A binder for this site faces a mixed chemical problem. The target, an Activator of Hsp90 ATPase homolog 1-like protein from Arthrobacter, presents oily side chains, exposed backbone and charges of both signs. Covering the oily parts is rewarding, but each polar group buried along the way needs a partner to replace the water it loses.

The target sequence is: MDSIFSHQSVDGMDGDAEGPPPATTVEITVPRDVADAFAGFTDGIHLWWPVSLTHFGEGTHPEFTDGELFEEDASGRTRLWATVLGSPSANELQLAWHHRGNPDLSTRVSISFTPAESGTRLTLTQDGWAAGETGVEQRAAAPDWEAALFSYRRFMGGA

The starting binder, a 64-residue miniprotein, is: MTLFEEVLEAAEDDPTEREWFRSLYEFFKSGDQDDEYIREWARRFARYFRFRERRRRRRRRRRR

All structures and binding changes here are computed predictions, not observations. Each variant is built on and compared with the current lead, the best design so far. Initially that is the starting binder, which has no reliable placement on the target, so its contacts are unknown.

## Variant 1

Q: Y48N+R55M replaces a ring and a positive charge in the binder's third helix, neither with a known partner. How does this affect predicted recognition of the target?

A: Predicted recognition suffers. The variant has no reliable placement either, and the effects of the two replacements cannot be separated.

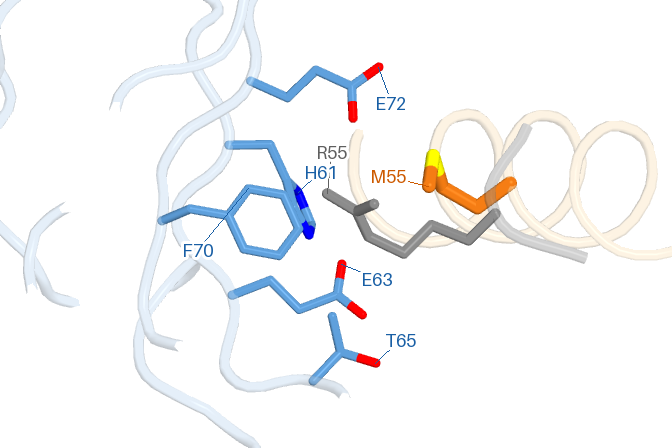
R55M near target His61, Glu63 and Glu72, with the old side chain gray, the new one orange and target residues blue. Only one of the repeated predictions is pictured each time, with dashes for its possible hydrogen bonds; some don't hold up in repeat predictions, and the text doesn't count them.

## Variant 2

Q: F51W enlarges a third-helix ring whose contacts are unknown. Would the binder be expected to lose grip?

A: Yes, its predicted grip loosens. No dependable contacts explain why, but extra aromatic surface alone does not appear to help here.

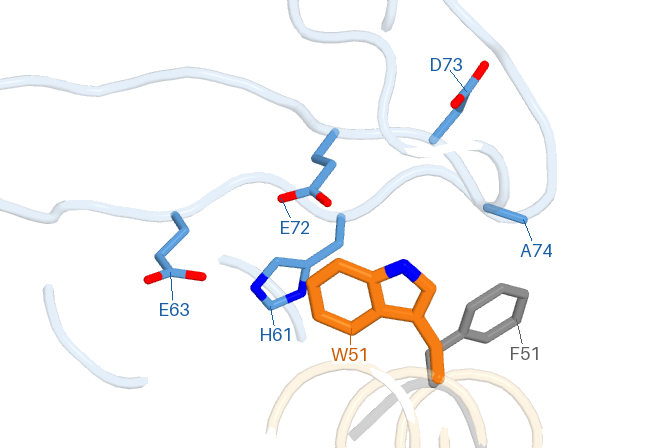
F51W, with the old binder overlaid on the new pose, near target His61, Glu72 and Asp73.

## Variant 3

Q: L24A+R47I trims a second-helix leucine and makes a third-helix arginine nonpolar. Which way does predicted affinity shift?

A: Neither way; it is likely about unchanged. The binding position stays uncertain, and the current lead is kept.

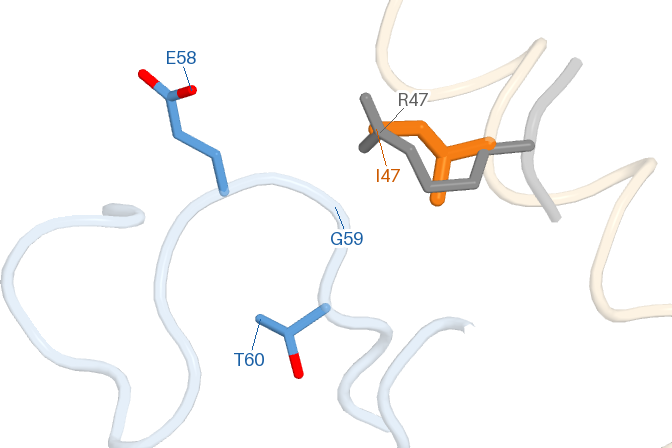
R47I beside target Glu58, Gly59 and Thr60.

## Variant 4

Q: R44A+F45M removes a charge and a ring from adjacent third-helix positions. Does the modelled binder hold on any differently?

A: Yes, it is predicted to lose hold. Arginine offers hydrogen bonds that alanine cannot, but without trustworthy contacts the loss could come from either replacement.

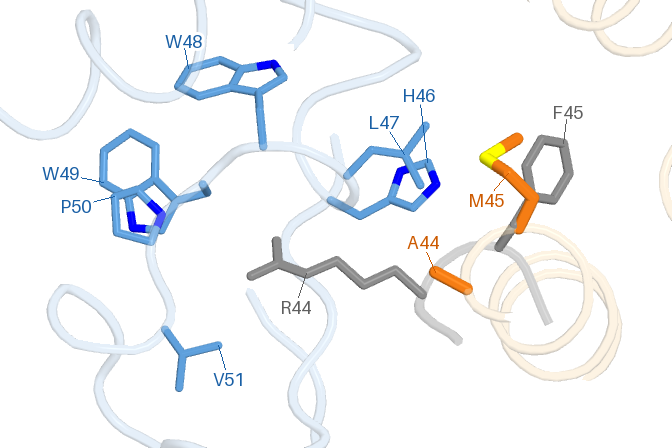
R44A+F45M near target His46, Leu47 and Trp49.

## Variant 5

Q: L24F puts a ring in place of the second-helix leucine. Gain, loss or no change in predicted binding?

A: Essentially no predicted change. The binder still finds no settled position, so added bulk here seems insufficient to anchor it.

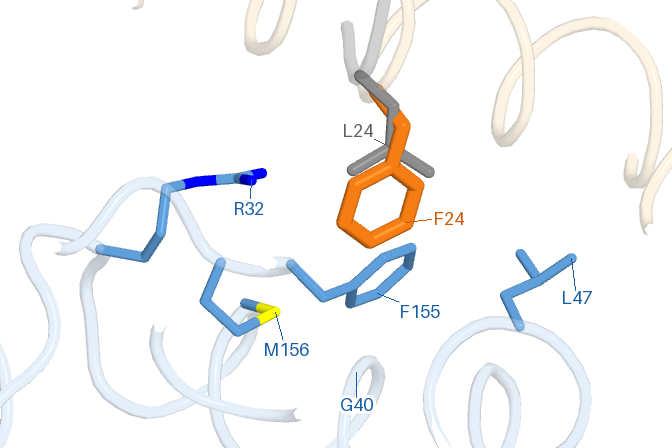
L24F near target Leu47, Phe155 and Met156.

## Variant 6

Q: Q33N+Y37G+R44G+R47H shortens a binder loop residue and replaces three long side chains in the third helix. What happens to predicted recognition?

A: It suffers, and the placement remains unreliable. Glycine tends to destabilize helices, so adding two may contribute, though no replacement is isolated.

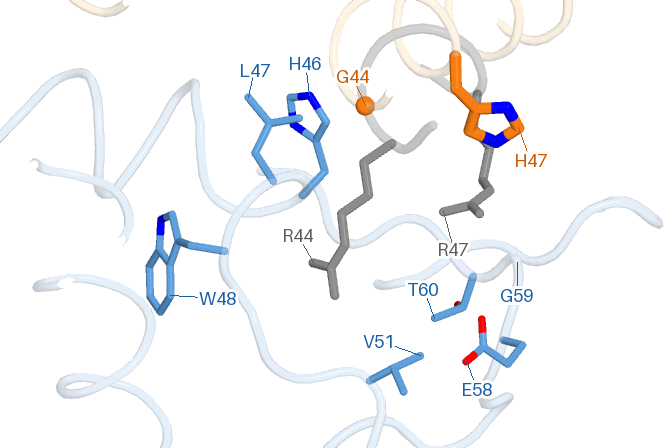
R44G+R47H near target His46, Leu47, Glu58 and Gly59.

## Variant 7

Q: R55K+R62N swaps two arginines toward the end of the third helix for lysine and asparagine. Would the predicted grip weaken?

A: Yes, the modelled grip loosens. Less positive charge might suit the target's acidic residues less well, but there are no firm contacts to support that.

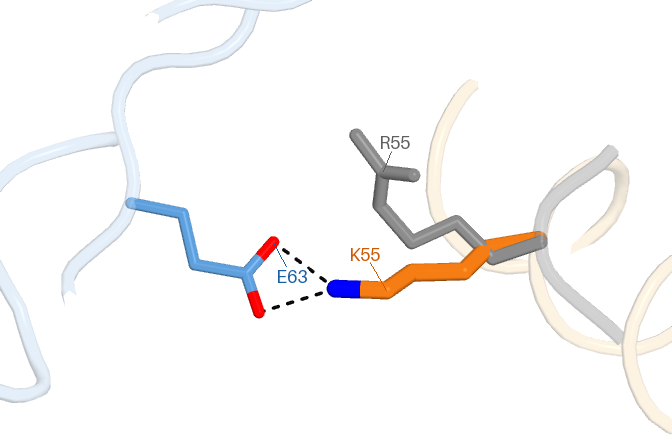
R55K, with the old binder overlaid on the new pose, near target Glu63.

## Variant 8

Q: F28W+R59M enlarges a second-helix ring and removes a third-helix charge. In which direction does predicted affinity move?

A: Neither; it likely stays about level. The added nonpolar surface yields no dependable binding arrangement.

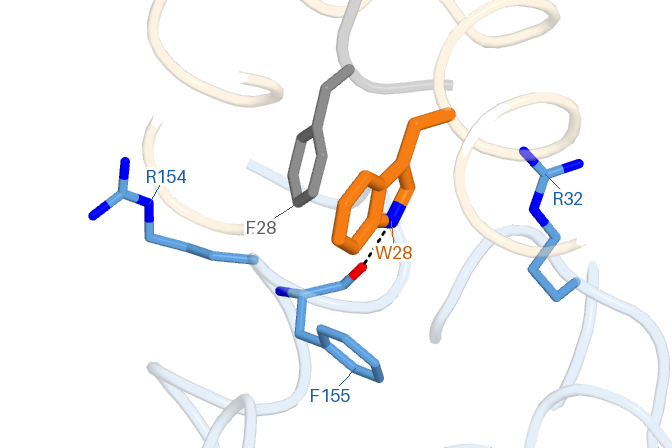
F28W near target Arg32, Arg154 and Phe155.

## Variant 9

Q: F27Y+R58K adds a hydroxyl to a second-helix ring and exchanges one positive residue for another in the third helix. Does the predicted hold differ?

A: Not really; the prediction is much as before. Both replacements are conservative, and the docking position remains unresolved.

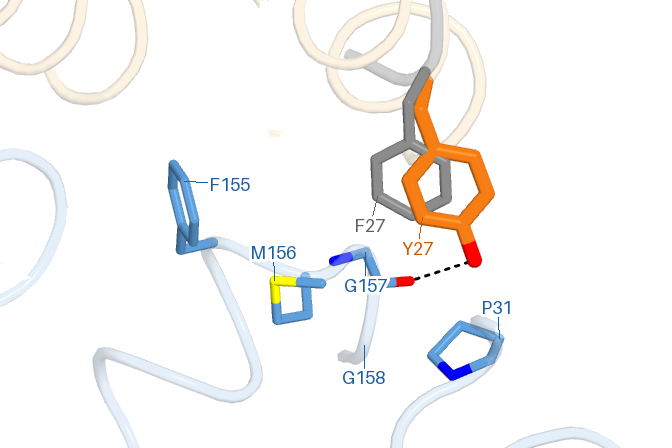
F27Y near target Met156, Gly157 and Gly158.

## Variant 10

Q: F51N+R58Y trades a ring for a small amide, and a charge for a ring, both in the third helix. Predicted gain, loss or no change?

A: A predicted loss. Giving up binder Phe51 may matter, as the F51W result suggests, but no reliable contacts settle the point.

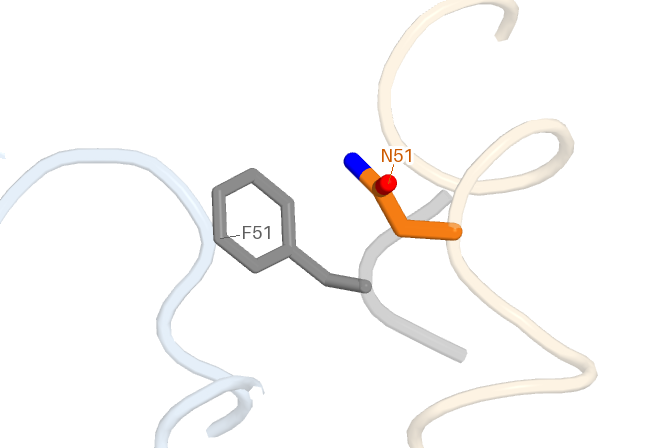
F51N, with the old binder overlaid on the new pose and no target residue near enough to draw.

## Variant 11

Q: S23E+F51R+R54S+R62K adds an acid to the second helix and rearranges positive charges along the third. How does modelled recognition respond?

A: Predicted recognition declines, with no secure placement. Phe51 is again replaced, although three accompanying changes cloud the cause.

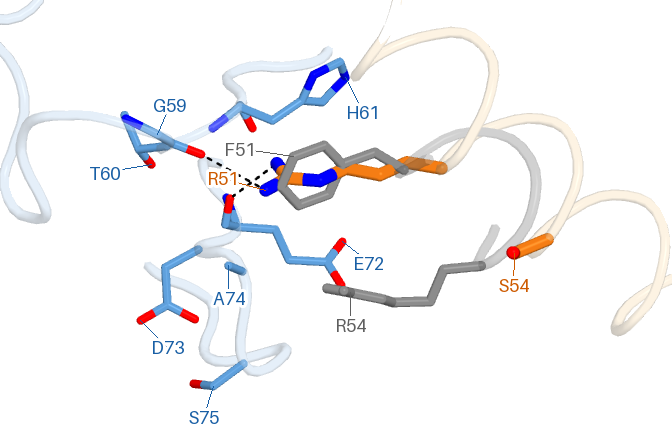
F51R+R54S near target His61, Glu72, Asp73 and Ala74.

## Variant 12

Q: F51Y adds just a hydroxyl to the binder's Phe51. Would that cost any predicted grip?

A: Yes, the predicted grip loosens. Contacts remain unknown, but since tryptophan also fares worse, the position may prefer a compact ring with no polar group.

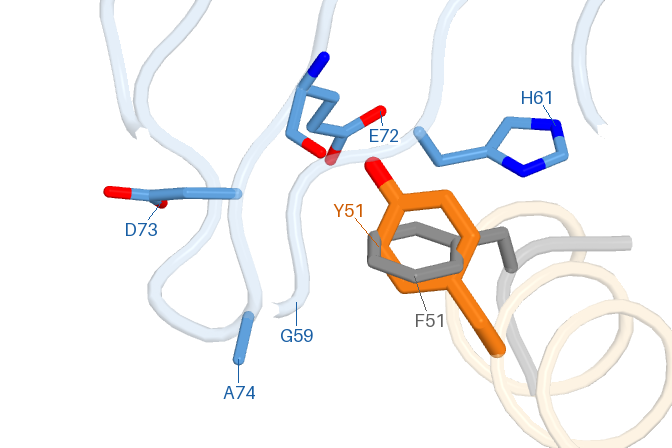
F51Y near target His61, Glu72 and Asp73.

## Variant 13

Q: F27Y+F51Y adds a hydroxyl to one ring in each of the second and third helices. Where does predicted affinity go?

A: Downward; it likely drops, and the placement is still uncertain. F51Y is unfavorable alone and could account for the result.

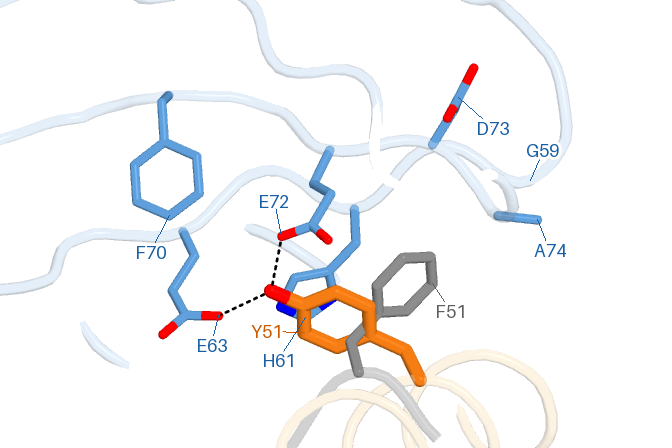
F51Y near target His61, Glu63, Phe70 and Glu72.

## Variant 14

Q: F27H gives the second helix a smaller, polar ring in place of a phenylalanine with no known partner. Does the modelled binder hold on differently?

A: Yes, it is predicted to hold on better, and this variant becomes the current lead. The binder now has a credible placement, with His27 resting against target Gly157 and hydrogen bonding to its backbone.

Glycine leaves its backbone accessible, and histidine can both cover it and pair with it. Phenylalanine cannot make that bond, and tyrosine, which brings no gain in either of its variants, may carry its hydroxyl too far out.

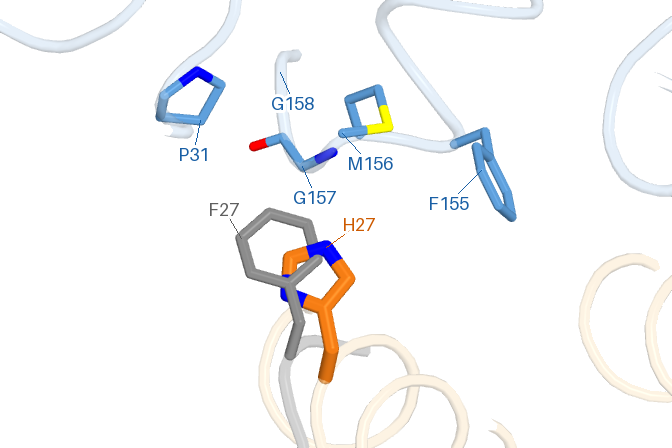
F27H near target Met156, Gly157 and Gly158.

## Variant 15

Q: E40K+R44K+F51H+R54E alters four third-helix residues. Binder Glu40 lies near the like-charged target Glu58, while Arg44 hydrogen bonds to the backbone of target His46 and Trp49 and leans on Leu47. Binder Phe51 lies against target His61, Glu72 and Asp73, and Arg54 forms a salt bridge with Glu72 and bonds to the Ala74 backbone. Predicted gain, loss or no change?

A: A large predicted loss, and the reliable placement disappears. E40K might relieve a repulsion, but R54E puts an acid where target Glu72 had a positive partner. Lysine also bridges backbone groups less readily than arginine, and histidine makes position 51 polar. Any of these may contribute.

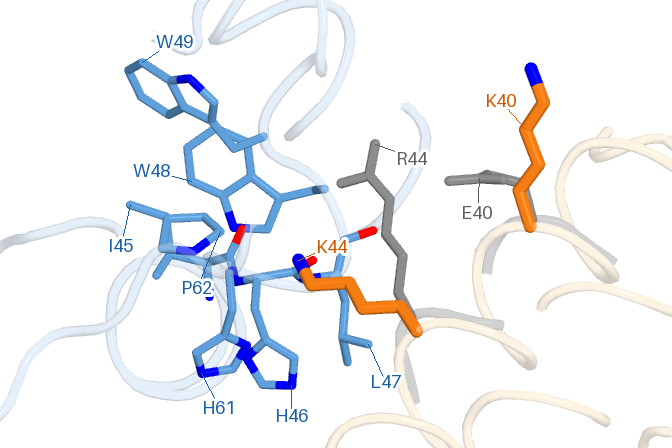
R44K+E40K, with the variant overlaid on the earlier pose, near target His46, Leu47 and Trp49.

## Variant 16

Q: T16Q+Q33A replaces second-helix Thr16, which has no lasting target contact, and loop Gln33, which lies against target Arg154 and hydrogen bonds to it. What is the effect on predicted recognition?

A: Predicted recognition improves, and both replacements join the current lead. Gln16 has no stable partner, Ala33 only grazes Arg154, and binder Asp34 loses its salt bridge to that arginine. These contacts do not explain the gain. Glutamine generally suits a helix better than threonine, so the benefit may lie within the binder.

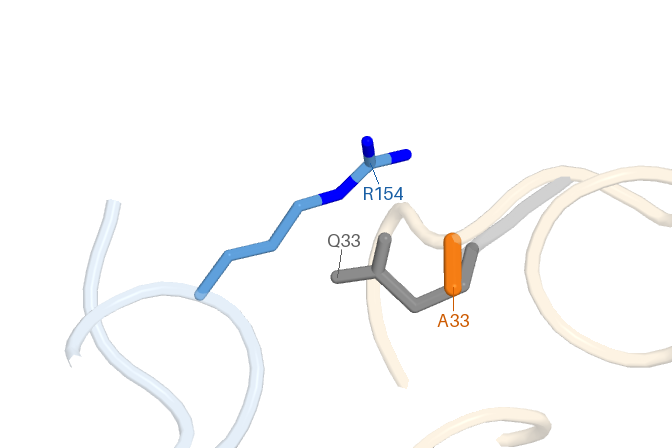
Q33A beside target Arg154.

## Variant 17

Q: F28E+R43K turns second-helix Phe28, which rests on target Phe155, into an acid. It also swaps third-helix Arg43, which has no persistent target contact, for lysine. Would the predicted grip slip?

A: No, it is predicted to tighten, and this variant becomes the current lead. Neither new residue makes a lasting target contact, but the binder shifts. Its Trp20 gains packing against target Ala39 and Gly40, its Glu17 hydrogen bonds to target His46, and its Glu40 moves away from target Glu58.

In exchange, binder Trp41 leaves target Leu47, and Arg44 loses its bond to the His46 backbone. The gain plausibly comes from this reseating, though neither replacement can be credited alone.

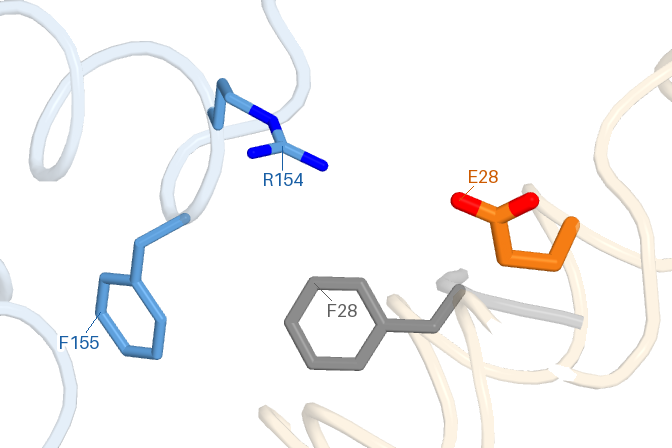
F28E near target Arg154 and Phe155.

## Variant 18

Q: W20F+L24A+W41L+R47I shrinks four side chains. In the second helix, Trp20 covers target Ala39, Gly40, Asp43, Gly44, Leu47 and Phe155, and Leu24 touches Phe155. In the third, Trp41 rests on target Arg154 and Phe155, while Arg47 forms a salt bridge with Glu58 and lies against Gly59. Which way does predicted affinity shift?

A: Upward; it likely rises, and all four replacements are kept. Phe20 covers the same residues as tryptophan, Ala24 still touches Phe155, Leu41 meets Leu47 and Phe155, and Ile47 stays on Gly59 without the salt bridge.

The binder shifts again. Its Gln16 now packs against and hydrogen bonds to target Asp43, and its Asp34 regains Arg154. Binder Arg44 loses a bond to the target's Leu47 backbone, and Phe51 and Arg58 lose contact with target Ala74. Smaller side chains may let the helices seat more snugly. L24A+R47I makes little difference in the starting binder, so any benefit from that pair probably depends on its surroundings.

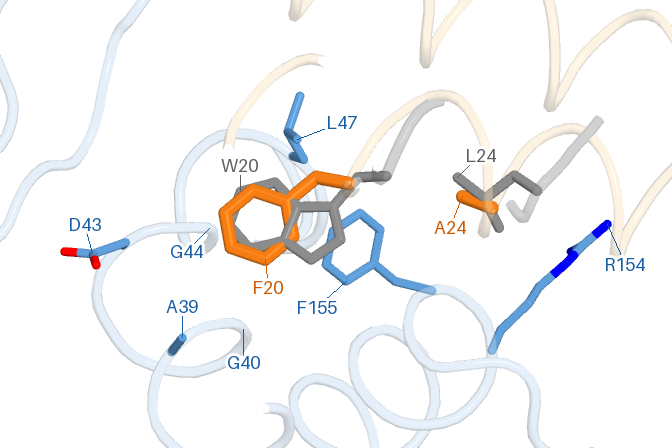
W20F+L24A near target Ala39, Gly40, Gly44, Leu47 and Phe155.

## The resulting binder

Variant 18 is the best design overall, carrying T16Q+W20F+L24A+F27H+F28E+Q33A+W41L+R43K+R47I. It is predicted to bind far better than the starting binder, with a confidently modelled interface.

Its sequence is: MTLFEEVLEAAEDDPQEREFFRSAYEHEKSGDADDEYIRELAKRFAIYFRFRERRRRRRRRRRR

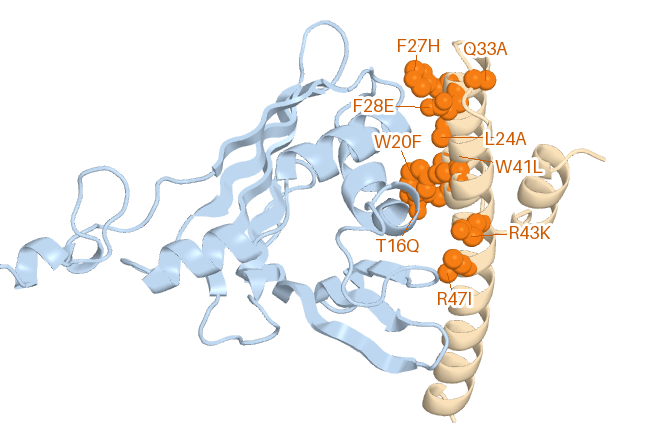
The whole final complex, with the target pale blue, the binder pale orange and side chains that differ from the start as orange spheres.

## What this target wants

The predictions favor moderately sized nonpolar groups around target Leu47 and Phe155, supplied by binder Phe20, Ala24 and Leu41. They also favor hydrogen bonds to exposed target backbone: binder His27 reaches Gly157 and Gly158, and Arg44 reaches His46 and Trp49. His27 is the only replacement that improves predicted binding when made alone.

Further along, binder Ile47 covers target Gly59, Tyr48 lies against His46 and His61, and Phe51 rests on His61, Glu72 and Asp73. Every variant that replaces Phe51 fares worse in the predictions.

Complementary polar groups complete the modelled interface. Binder Glu28 and Asp34 pair with target Arg154, on which Tyr37 also packs, while Gln16 and Glu17 hydrogen bond to target Asp43 and His46. The target's acids meet positive binder residues: Glu58 pairs with Lys43, Glu63 with Arg55, and Glu72 with Arg54 and Arg58. Binder Glu40 again sits near target Glu58, an unresolved repulsion.

The predictions argue against larger or more polar rings at position 51 and give no reward for extra bulk at 24. Less firmly, since these replacements come only in combinations, they discourage glycines in the third helix and the removal of Arg44, Arg54 or Arg55.